Interviewer: A lone tryptophan sits in a helix at this site, on a type II toxin-antitoxin system RelE/ParE family toxin from Fangia hongkongensis.

The target sequence is: MIKTFKHKGLKQLWEHGVSRGVQQKHVEKLLSILTALDNISNEQEILTLFYRLRPHQLHGKRNSWALDVNGNWRLTFELIDGDVYIVDYRDYH

The starting nanobody is: QVQLVESGGGLVQAGGSLRLACIASGRGVSSLNRAWFRQAPGKEREFVAAIGWSDGSTYYGESVKGRFTISRDNAKNTVYLQMNRLKPEDTAVYFCAAGLLYDSFITSVSDVHFWGQGTQVTVSS

Modelled complex:
Amino acid sequence: MIKTFKHKGLKQLWEHGVSRGVQQKHVEKLLSILTALDNISNEQEILTLFYRLRPHQLHGKRNSWALDVNGNWRLTFELIDGDVYIVDYRDYH
Amino acid sequence: QVQLVESGGGLVQAGGSLRLACIASGRGVSSLNRAWFRQAPGKEREFVAAIGWSDGSTYYGESVKGRFTISRDNAKNTVYLQMNRLKPEDTAVYFCAAGLLYDSFITSVSDVHFWGQGTQVTVSS
Repeated sequence: MIKTFKHKGLKQLWEHGVSRGVQQKHVEKLLSILTALDNISNEQEILTLFYRLRPHQLHGKRNSWALDVNGNWRLTFELIDGDVYIVDYRDYH
Repeated sequence: QVQLVESGGGLVQAGGSLRLACIASGRGVSSLNRAWFRQAPGKEREFVAAIGWSDGSTYYGESVKGRFTISRDNAKNTVYLQMNRLKPEDTAVYFCAAGLLYDSFITSVSDVHFWGQGTQVTVSS
């Protein structure tokens, strides 16, 4: 289950359907990814369910994951005991 | 969380018709692509039909093309499978499937994020 966000616009999108804090062309794909994240239990599911998004762990950070979403845009989060924390979405140009 | 529930399975004579429904519930289900798969006894789960949720485009497995129609009701988060001219080889458990909103249809089990429990369809000769 998703518990916390770092990205405030993404939080508003997920919790309230308010999209003004994210690019409109990313909205549908982000919502589908967040829906799947809200339903995962372990890191093996990150690897299997998101394989098309090139999932990888962030160097030097335990339990931290990144997904390649659109071009240089990445969705990052921490997976701790089956729950998802500190969800962020950034352009890594 | 996300749940998919199939209904409409049953016993039907060859040449008959059946309509399956799949109701999705849970946060974010309106952002998932949908598909139908089936599994006959002793066989692997195979693709039947897919629908792109945003544009309503459809894609069919070769063995059902022209006989089956996938459709949606966005307001009810429901996907339907209309099955016409049913044959004994259509006998299987039919599974509703949902997955990420990619550029392509859900046509492989590896693309499926959520499965329904399945509904039995039996076509007698």

How does the binder meet that tryptophan?

Designer: Numbering each chain sequentially, binder Arg27 in CDR1 rests on target Trp14. CDR1 and CDR3 also cover the target helix from Glu28 to Asn39, and CDR3 reaches its stretch from Leu49 to Leu53. All structures and outcomes here are computed, so any gain or loss of binding is a forecast, not a measurement. Each design modifies the best so far, called the reference. Changed residues are always the binder's, and the partners I name for them are the target's.

Interviewer: Take Ser110Lys, in CDR3, where serine only grazes target Tyr51.

Designer: It is predicted to boost binding and becomes the reference. Lysine packs on Tyr51, probably because its long hydrocarbon stem can lie along a ring that serine hardly reaches.

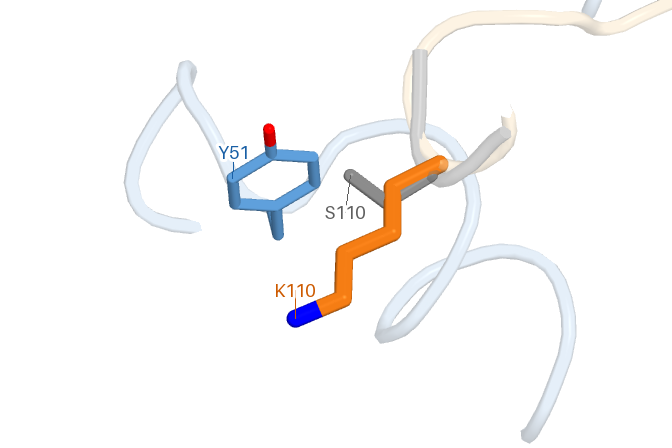
Ser110Lys beside target Tyr51, with the old side chain gray, the new one orange and target residues blue. The close-ups each come from a single predicted structure, whose polar contacts are dashed; the description keeps to bonds found in a majority of the models.

Interviewer: What about Ser54Phe + Leu101Glu? Ser54, in CDR2, brushes target Glu28. Leu101, in CDR3, packs on Glu28 and Ser32, and its backbone hydrogen-bonds to Ser32.

Designer: The design ranks far lower, with no reliable placement on the target. A new carboxylate may be repelled by Glu28, though the bulky phenylalanine could also be responsible.

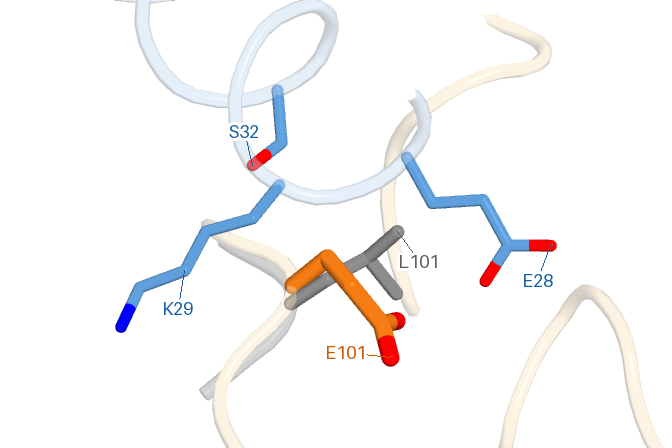
Leu101Glu with target Glu28, Lys29 and Ser32.

Interviewer: Tyr102Gly + Phe114Tyr, both in CDR3? Tyr102 lies against target Arg52 and Leu53 and hydrogen-bonds to the Leu49 backbone. Phe114 rests on Asn39.

Designer: Predicted binding is much weaker, and no convincing complex emerges. Glycine plausibly costs packing and loosens the loop, but I can't separate that from the added hydroxyl at 114.

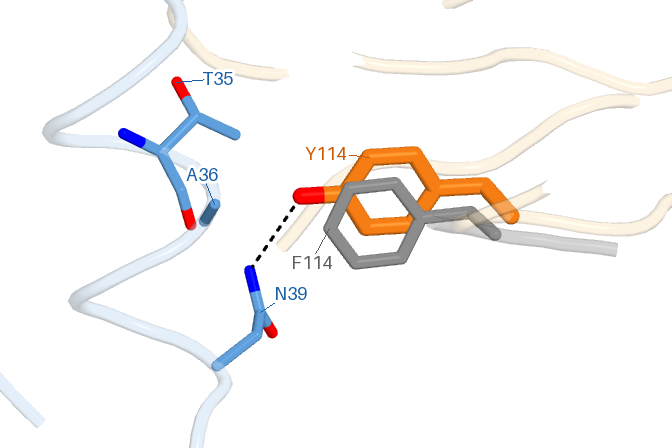
Phe114Tyr with target Thr35, Ala36 and Asn39.

Interviewer: In the reference, Arg27 packs on target Trp14 and hydrogen-bonds to its backbone, while Leu101 lies on Glu28 and Ser32. What does Arg27Ile + Leu101Pro do?

Designer: It is predicted to diminish binding sharply, leaving the binder's position uncertain. Isoleucine has no side-chain hydrogen-bond donor, and proline may distort the backbone that bonds to Ser32. Either could matter.

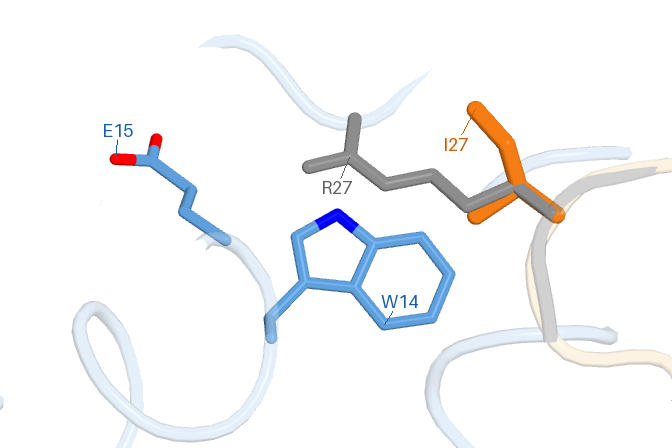
Arg27Ile, laid onto the earlier design's pose, with target Trp14 and Glu15.

Interviewer: And Arg27Phe alone, at that same Trp14 contact?

Designer: It ranks far lower, without a dependable pose. This change is isolated, and it suggests that offering the tryptophan a ring is not enough. Arginine's hydrogen bonding or charge probably counts too.

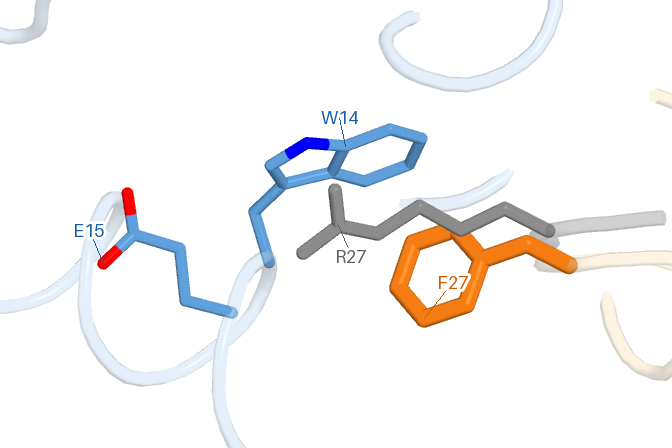
Arg27Phe with target Trp14 and Glu15.

Interviewer: Consider Gly52Arg + Leu101Ala. Binder Gly52, in CDR2, has no lasting target contact, and Leu101 still meets Glu28 and Ser32.

Designer: The modelled interface improves, and both changes enter the reference. Alanine keeps the Glu28 packing and the backbone bond to Ser32. Binder Ser31 now packs on and hydrogen-bonds to target Ser32, and binder Tyr102 reaches Lys29. A smaller side chain may let the loops settle closer. The new arginine finds no steady partner, so the contacts don't reveal its share.

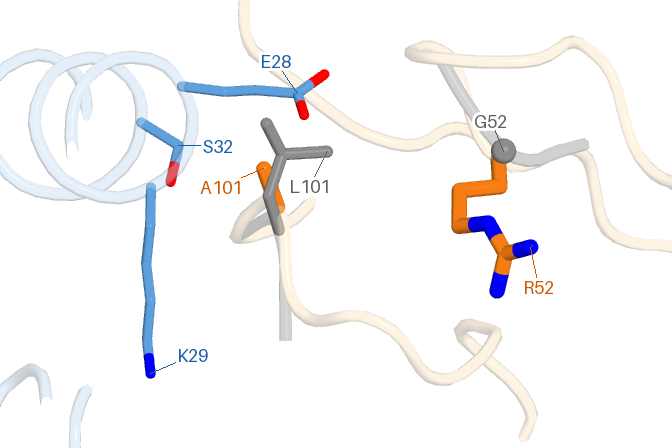
Gly52Arg + Leu101Ala with target Glu28, Lys29 and Ser32.

Interviewer: Ser31Ile + Leu100Trp? Ser31, in CDR1, packs on target Leu31 and Ser32, with hydrogen bonds to the Ser32 backbone and Thr35. Leu100, in CDR3, sits against Ser32, Ile33 and Phe50.

Designer: This is predicted to bind much more weakly. Isoleucine only packs on Thr35, and tryptophan merely skims Ser32, Ala36 and Leu49. Binder Arg27 leaves Trp14 for a salt bridge with Asp38, and framework Val2 loses target Asn39. Tryptophan may be too large for leucine's place, and the lost hydrogen bonds may add to the cost.

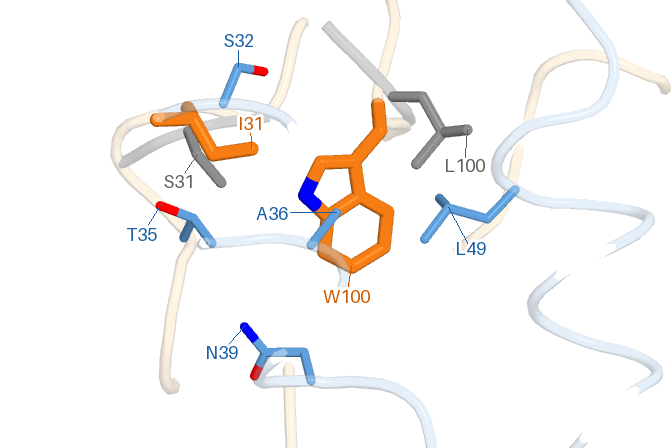
Ser31Ile + Leu100Trp, with the old binder laid onto the new pose, near target Ser32, Thr35, Ala36 and Leu49.

Interviewer: How about Leu100Tyr + Phe114Tyr, altering that leucine by Ile33 and Phe50, and the ring on Asn39?

Designer: The modelled interface deteriorates greatly, and the binder shifts. Tyr100 moves to Thr35, Ala36 and Leu49 and hydrogen-bonds to Asn39, while Tyr114 has no stable contact. Again binder Arg27 trades Trp14 for Asp38, and Val2 lets go. The new polar contacts apparently can't repay what is lost.

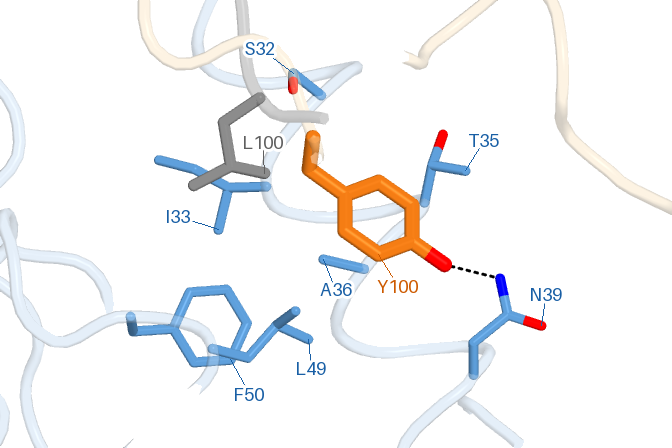
Leu100Tyr with target Ile33, Thr35, Ala36, Asn39, Leu49 and Phe50.

Interviewer: Leu100Ala + Asp111Ser shrinks the same leucine. Asp111, in CDR3, packs on and hydrogen-bonds to target Tyr51 and forms a salt bridge with target Arg52.

Designer: It ranks far lower. Alanine reaches only Ser32, and serine hardly meets Tyr51 or Arg52. Losing hydrophobic packing and a charge pair together seems to outweigh the contacts gained by binder Ser54 and Tyr102.

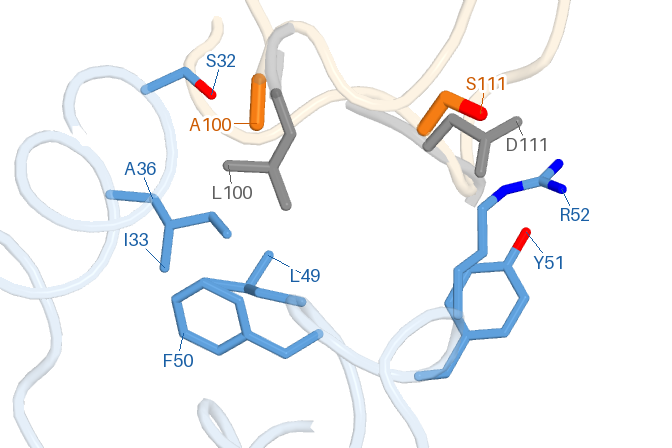
Leu100Ala + Asp111Ser with target Ser32, Ile33, Phe50, Tyr51 and Arg52.

Interviewer: What if Asp111Phe alone replaces that partner of Tyr51 and Arg52?

Designer: Predicted binding falls steeply, and no trustworthy pose remains. A ring could in principle stack on either residue, but this spot appears to need the carboxylate's hydrogen bond and charge.

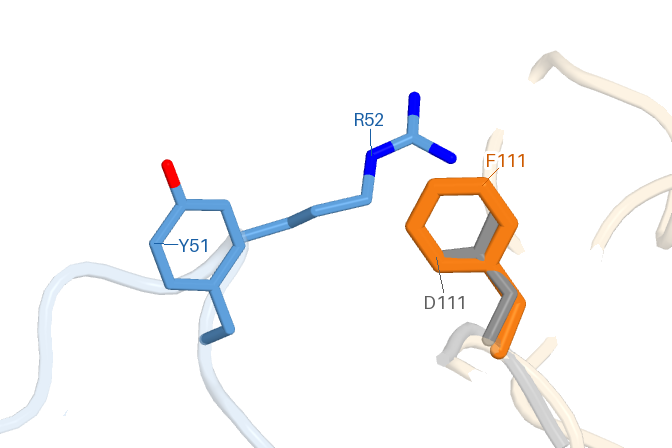
Asp111Phe with target Tyr51 and Arg52.

Interviewer: And Arg27Ile + Asp111Ile, at the Trp14 contact and the Tyr51 and Arg52 contact?

Designer: The design ranks far below the reference and cannot be placed with confidence. Both positions lose their polar groups, a likely cost given the single changes at each.

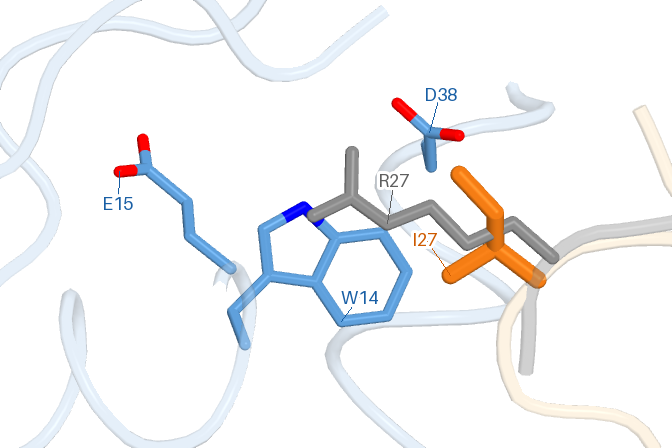
Arg27Ile, laid onto the earlier design's pose, with target Trp14, Glu15 and Asp38.

Interviewer: Phe114Met, where the ring lies on target Asn39?

Designer: It is predicted to diminish binding. Methionine still packs on Asn39, so the contacts alone don't explain the drop. A flat, rigid ring may cover the amide better than a flexible chain.

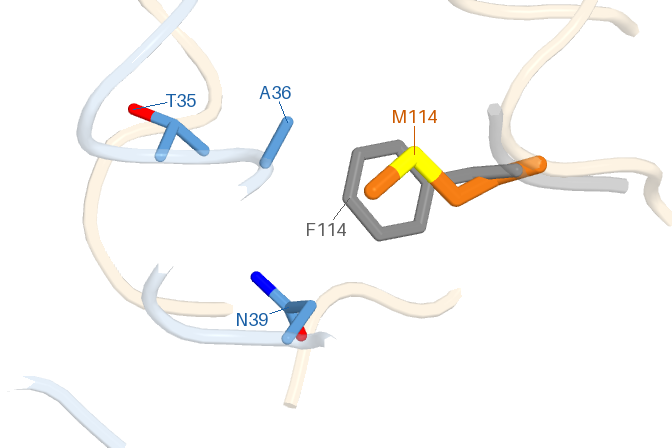
Phe114Met with target Thr35, Ala36 and Asn39.

Interviewer: What happens with Arg27Phe + Ser31Asp? The arginine meets Trp14, and the serine meets target Leu31, Ser32 and Thr35.

Designer: It is predicted to bind far more weakly, with no credible binding mode. Arg27Phe does that by itself, so we learn little about aspartate at 31.

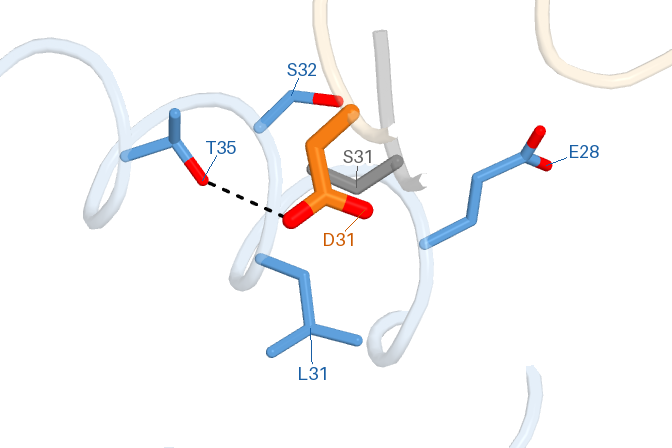
Ser31Asp with target Glu28, Leu31, Ser32 and Thr35.

Interviewer: Arg27Leu + Leu100Phe, changing the residue on Trp14 and the one on Ser32, Ile33 and Phe50?

Designer: This ranks much lower, its pose unresolved. Leucine is another side chain that cannot hydrogen-bond to Trp14, and phenylalanine may crowd the surface at 100. Their effects can't be separated.

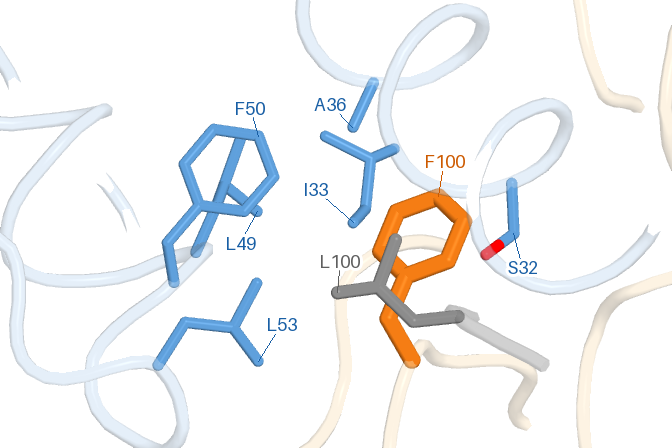
Leu100Phe with target Ser32, Ile33, Leu49 and Phe50.

Interviewer: Now pair that change at the Ile33 and Phe50 contact differently: Leu100Phe + Tyr102Arg. Tyr102 currently packs on target Lys29, Arg52 and Leu53.

Designer: Binding is predicted to diminish greatly, and the complex is again uncertain. Arginine would bring positive charge near Lys29 and Arg52, so repulsion may compound any crowding at 100.

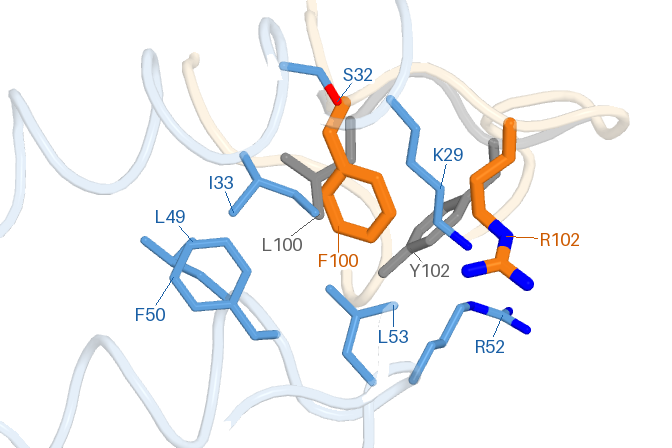
Leu100Phe + Tyr102Arg with target Lys29, Ile33, Phe50, Arg52 and Leu53.

Interviewer: Ser31Asn + Tyr102Leu? These face target Leu31, Ser32 and Thr35, and target Lys29, Arg52 and Leu53, respectively.

Designer: The design is predicted to bind more tightly and becomes the reference. Asparagine keeps the Leu31 packing and Thr35 hydrogen bond, leucine keeps Lys29 and Arg52, and binder Ser54 gains a hydrogen bond to Glu28. Leucine may suit the hydrocarbon stems of those basic residues. Both positions shed contacts, though, so the gain is not fully explained, and neither change can claim it alone.

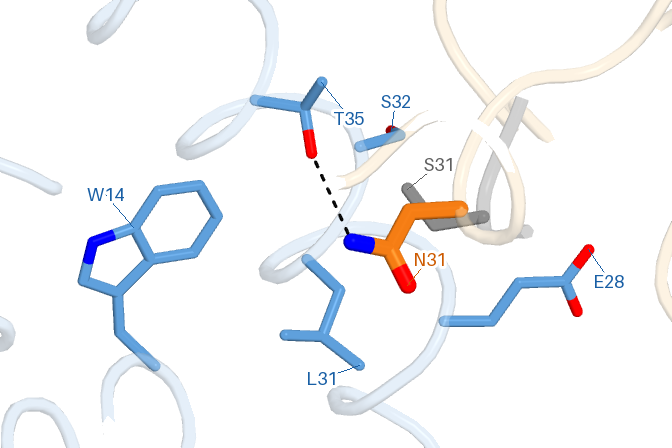
Ser31Asn with target Leu31, Ser32 and Thr35.

Interviewer: From there, Arg27His + Asn31Tyr? Arg27 packs on Trp14, while Asn31 touches target Leu31 and bonds to Thr35.

Designer: The modelled interface deteriorates. Histidine packs on Trp14 and hydrogen-bonds to its backbone, supporting the idea that polarity helps here. Tyrosine packs on Glu28 and Leu31 but gives up the Thr35 bond, and binder Val2, Ser54 and Leu100 each lose some contact. Its bulk may unsettle the fit, although histidine could contribute.

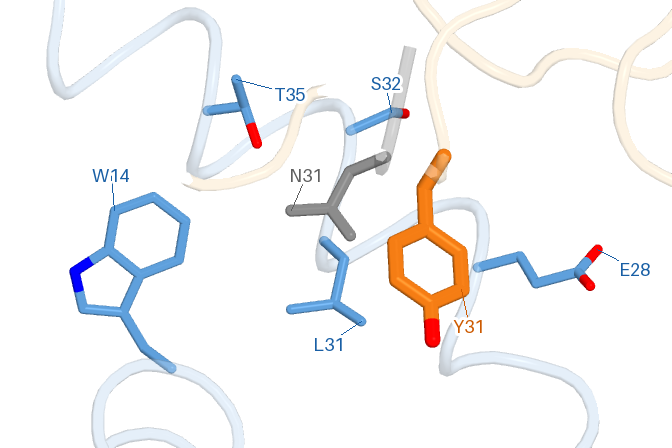
Asn31Tyr with target Glu28, Leu31 and Thr35.

Interviewer: In CDR2, Ser54 hydrogen-bonds to target Glu28, and Asp55 has no steady partner. What does Ser54Arg + Asp55Gly give?

Designer: It ranks about level, so the reference stays. Arginine packs on Glu28 without forming a salt bridge, and glycine stays out of contact. One modest interaction seems to replace another.

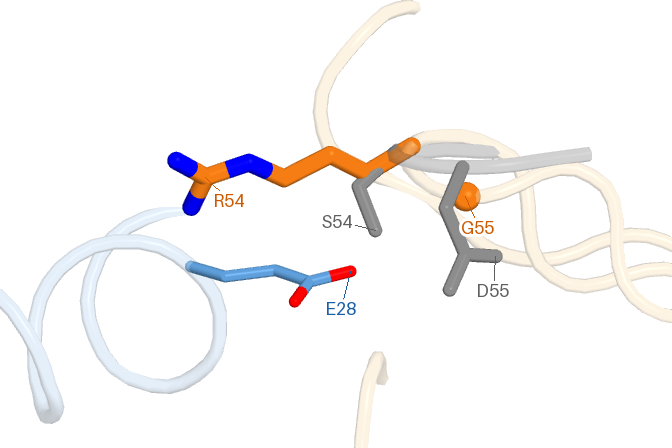
Ser54Arg + Asp55Gly with target Glu28.

Interviewer: And Leu100Phe + Ala101Leu? Leu100 lies on Ser32, Ile33 and Phe50, and Ala101 packs on Glu28 with a backbone bond to Ser32.

Designer: It is predicted to bind much more weakly. Phenylalanine keeps leucine's partners, adds Leu49 and Leu53, and takes over the backbone bond to Ser32. But Leu101 turns to target Arg52, which binder Leu102 loses, and binder Leu32 comes off target Ser32. The combined bulk probably forces CDR3 into a poorer arrangement, despite the extra contacts at 100.

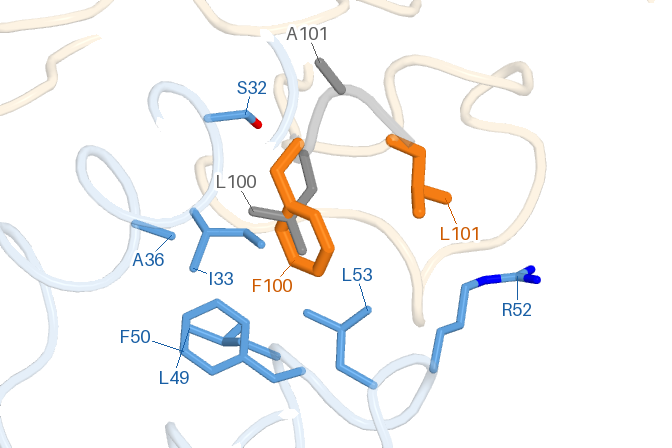
Leu100Phe + Ala101Leu with target Ser32, Ile33, Leu49, Phe50, Arg52 and Leu53.

Interviewer: Which design ranks highest overall?

Designer: The one carrying Ser31Asn + Gly52Arg + Leu101Ala + Tyr102Leu + Ser110Lys. It ranks far above the start, with a confidently modelled interface.

Its sequence is: QVQLVESGGGLVQAGGSLRLACIASGRGVSNLNRAWFRQAPGKEREFVAAIRWSDGSTYYGESVKGRFTISRDNAKNTVYLQMNRLKPEDTAVYFCAAGLALDSFITSVKDVHFWGQGTQVTVSS

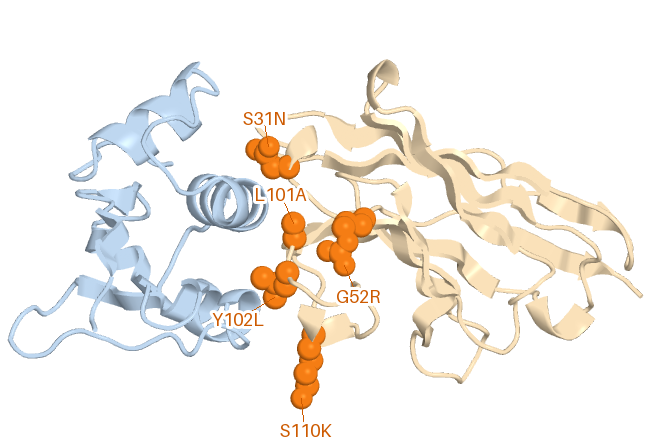
The final complex, with the target pale blue, the binder pale orange and side chains that differ from the start as orange spheres.

Interviewer: So what does this target want from a binder?

Designer: The predictions favor aspartate at binder position 111, facing target Tyr51 and Arg52, with a long side chain such as lysine at 110 to pack on Tyr51. They favor arginine at 27 against Trp14 and phenylalanine at 114 against Asn39. Single changes support each of these.

The rest is inferred from combined changes. The predictions favor leucine at 100 against Ile33 and Phe50, a small residue at 101 that preserves the backbone bond to Ser32, an uncharged hydrophobe at 102 against Lys29 and Arg52, and a compact polar residue at 31 that bonds to Thr35. Binder Val2, Gly28, Leu32 and His113 also make contacts but are untested.

They disfavor nonpolar replacements at 27 or 111, and aromatic rings or alanine at 100. More tentatively, avoid proline at 101, glycine at 102, and like charges beside target Glu28, Lys29 or Arg52.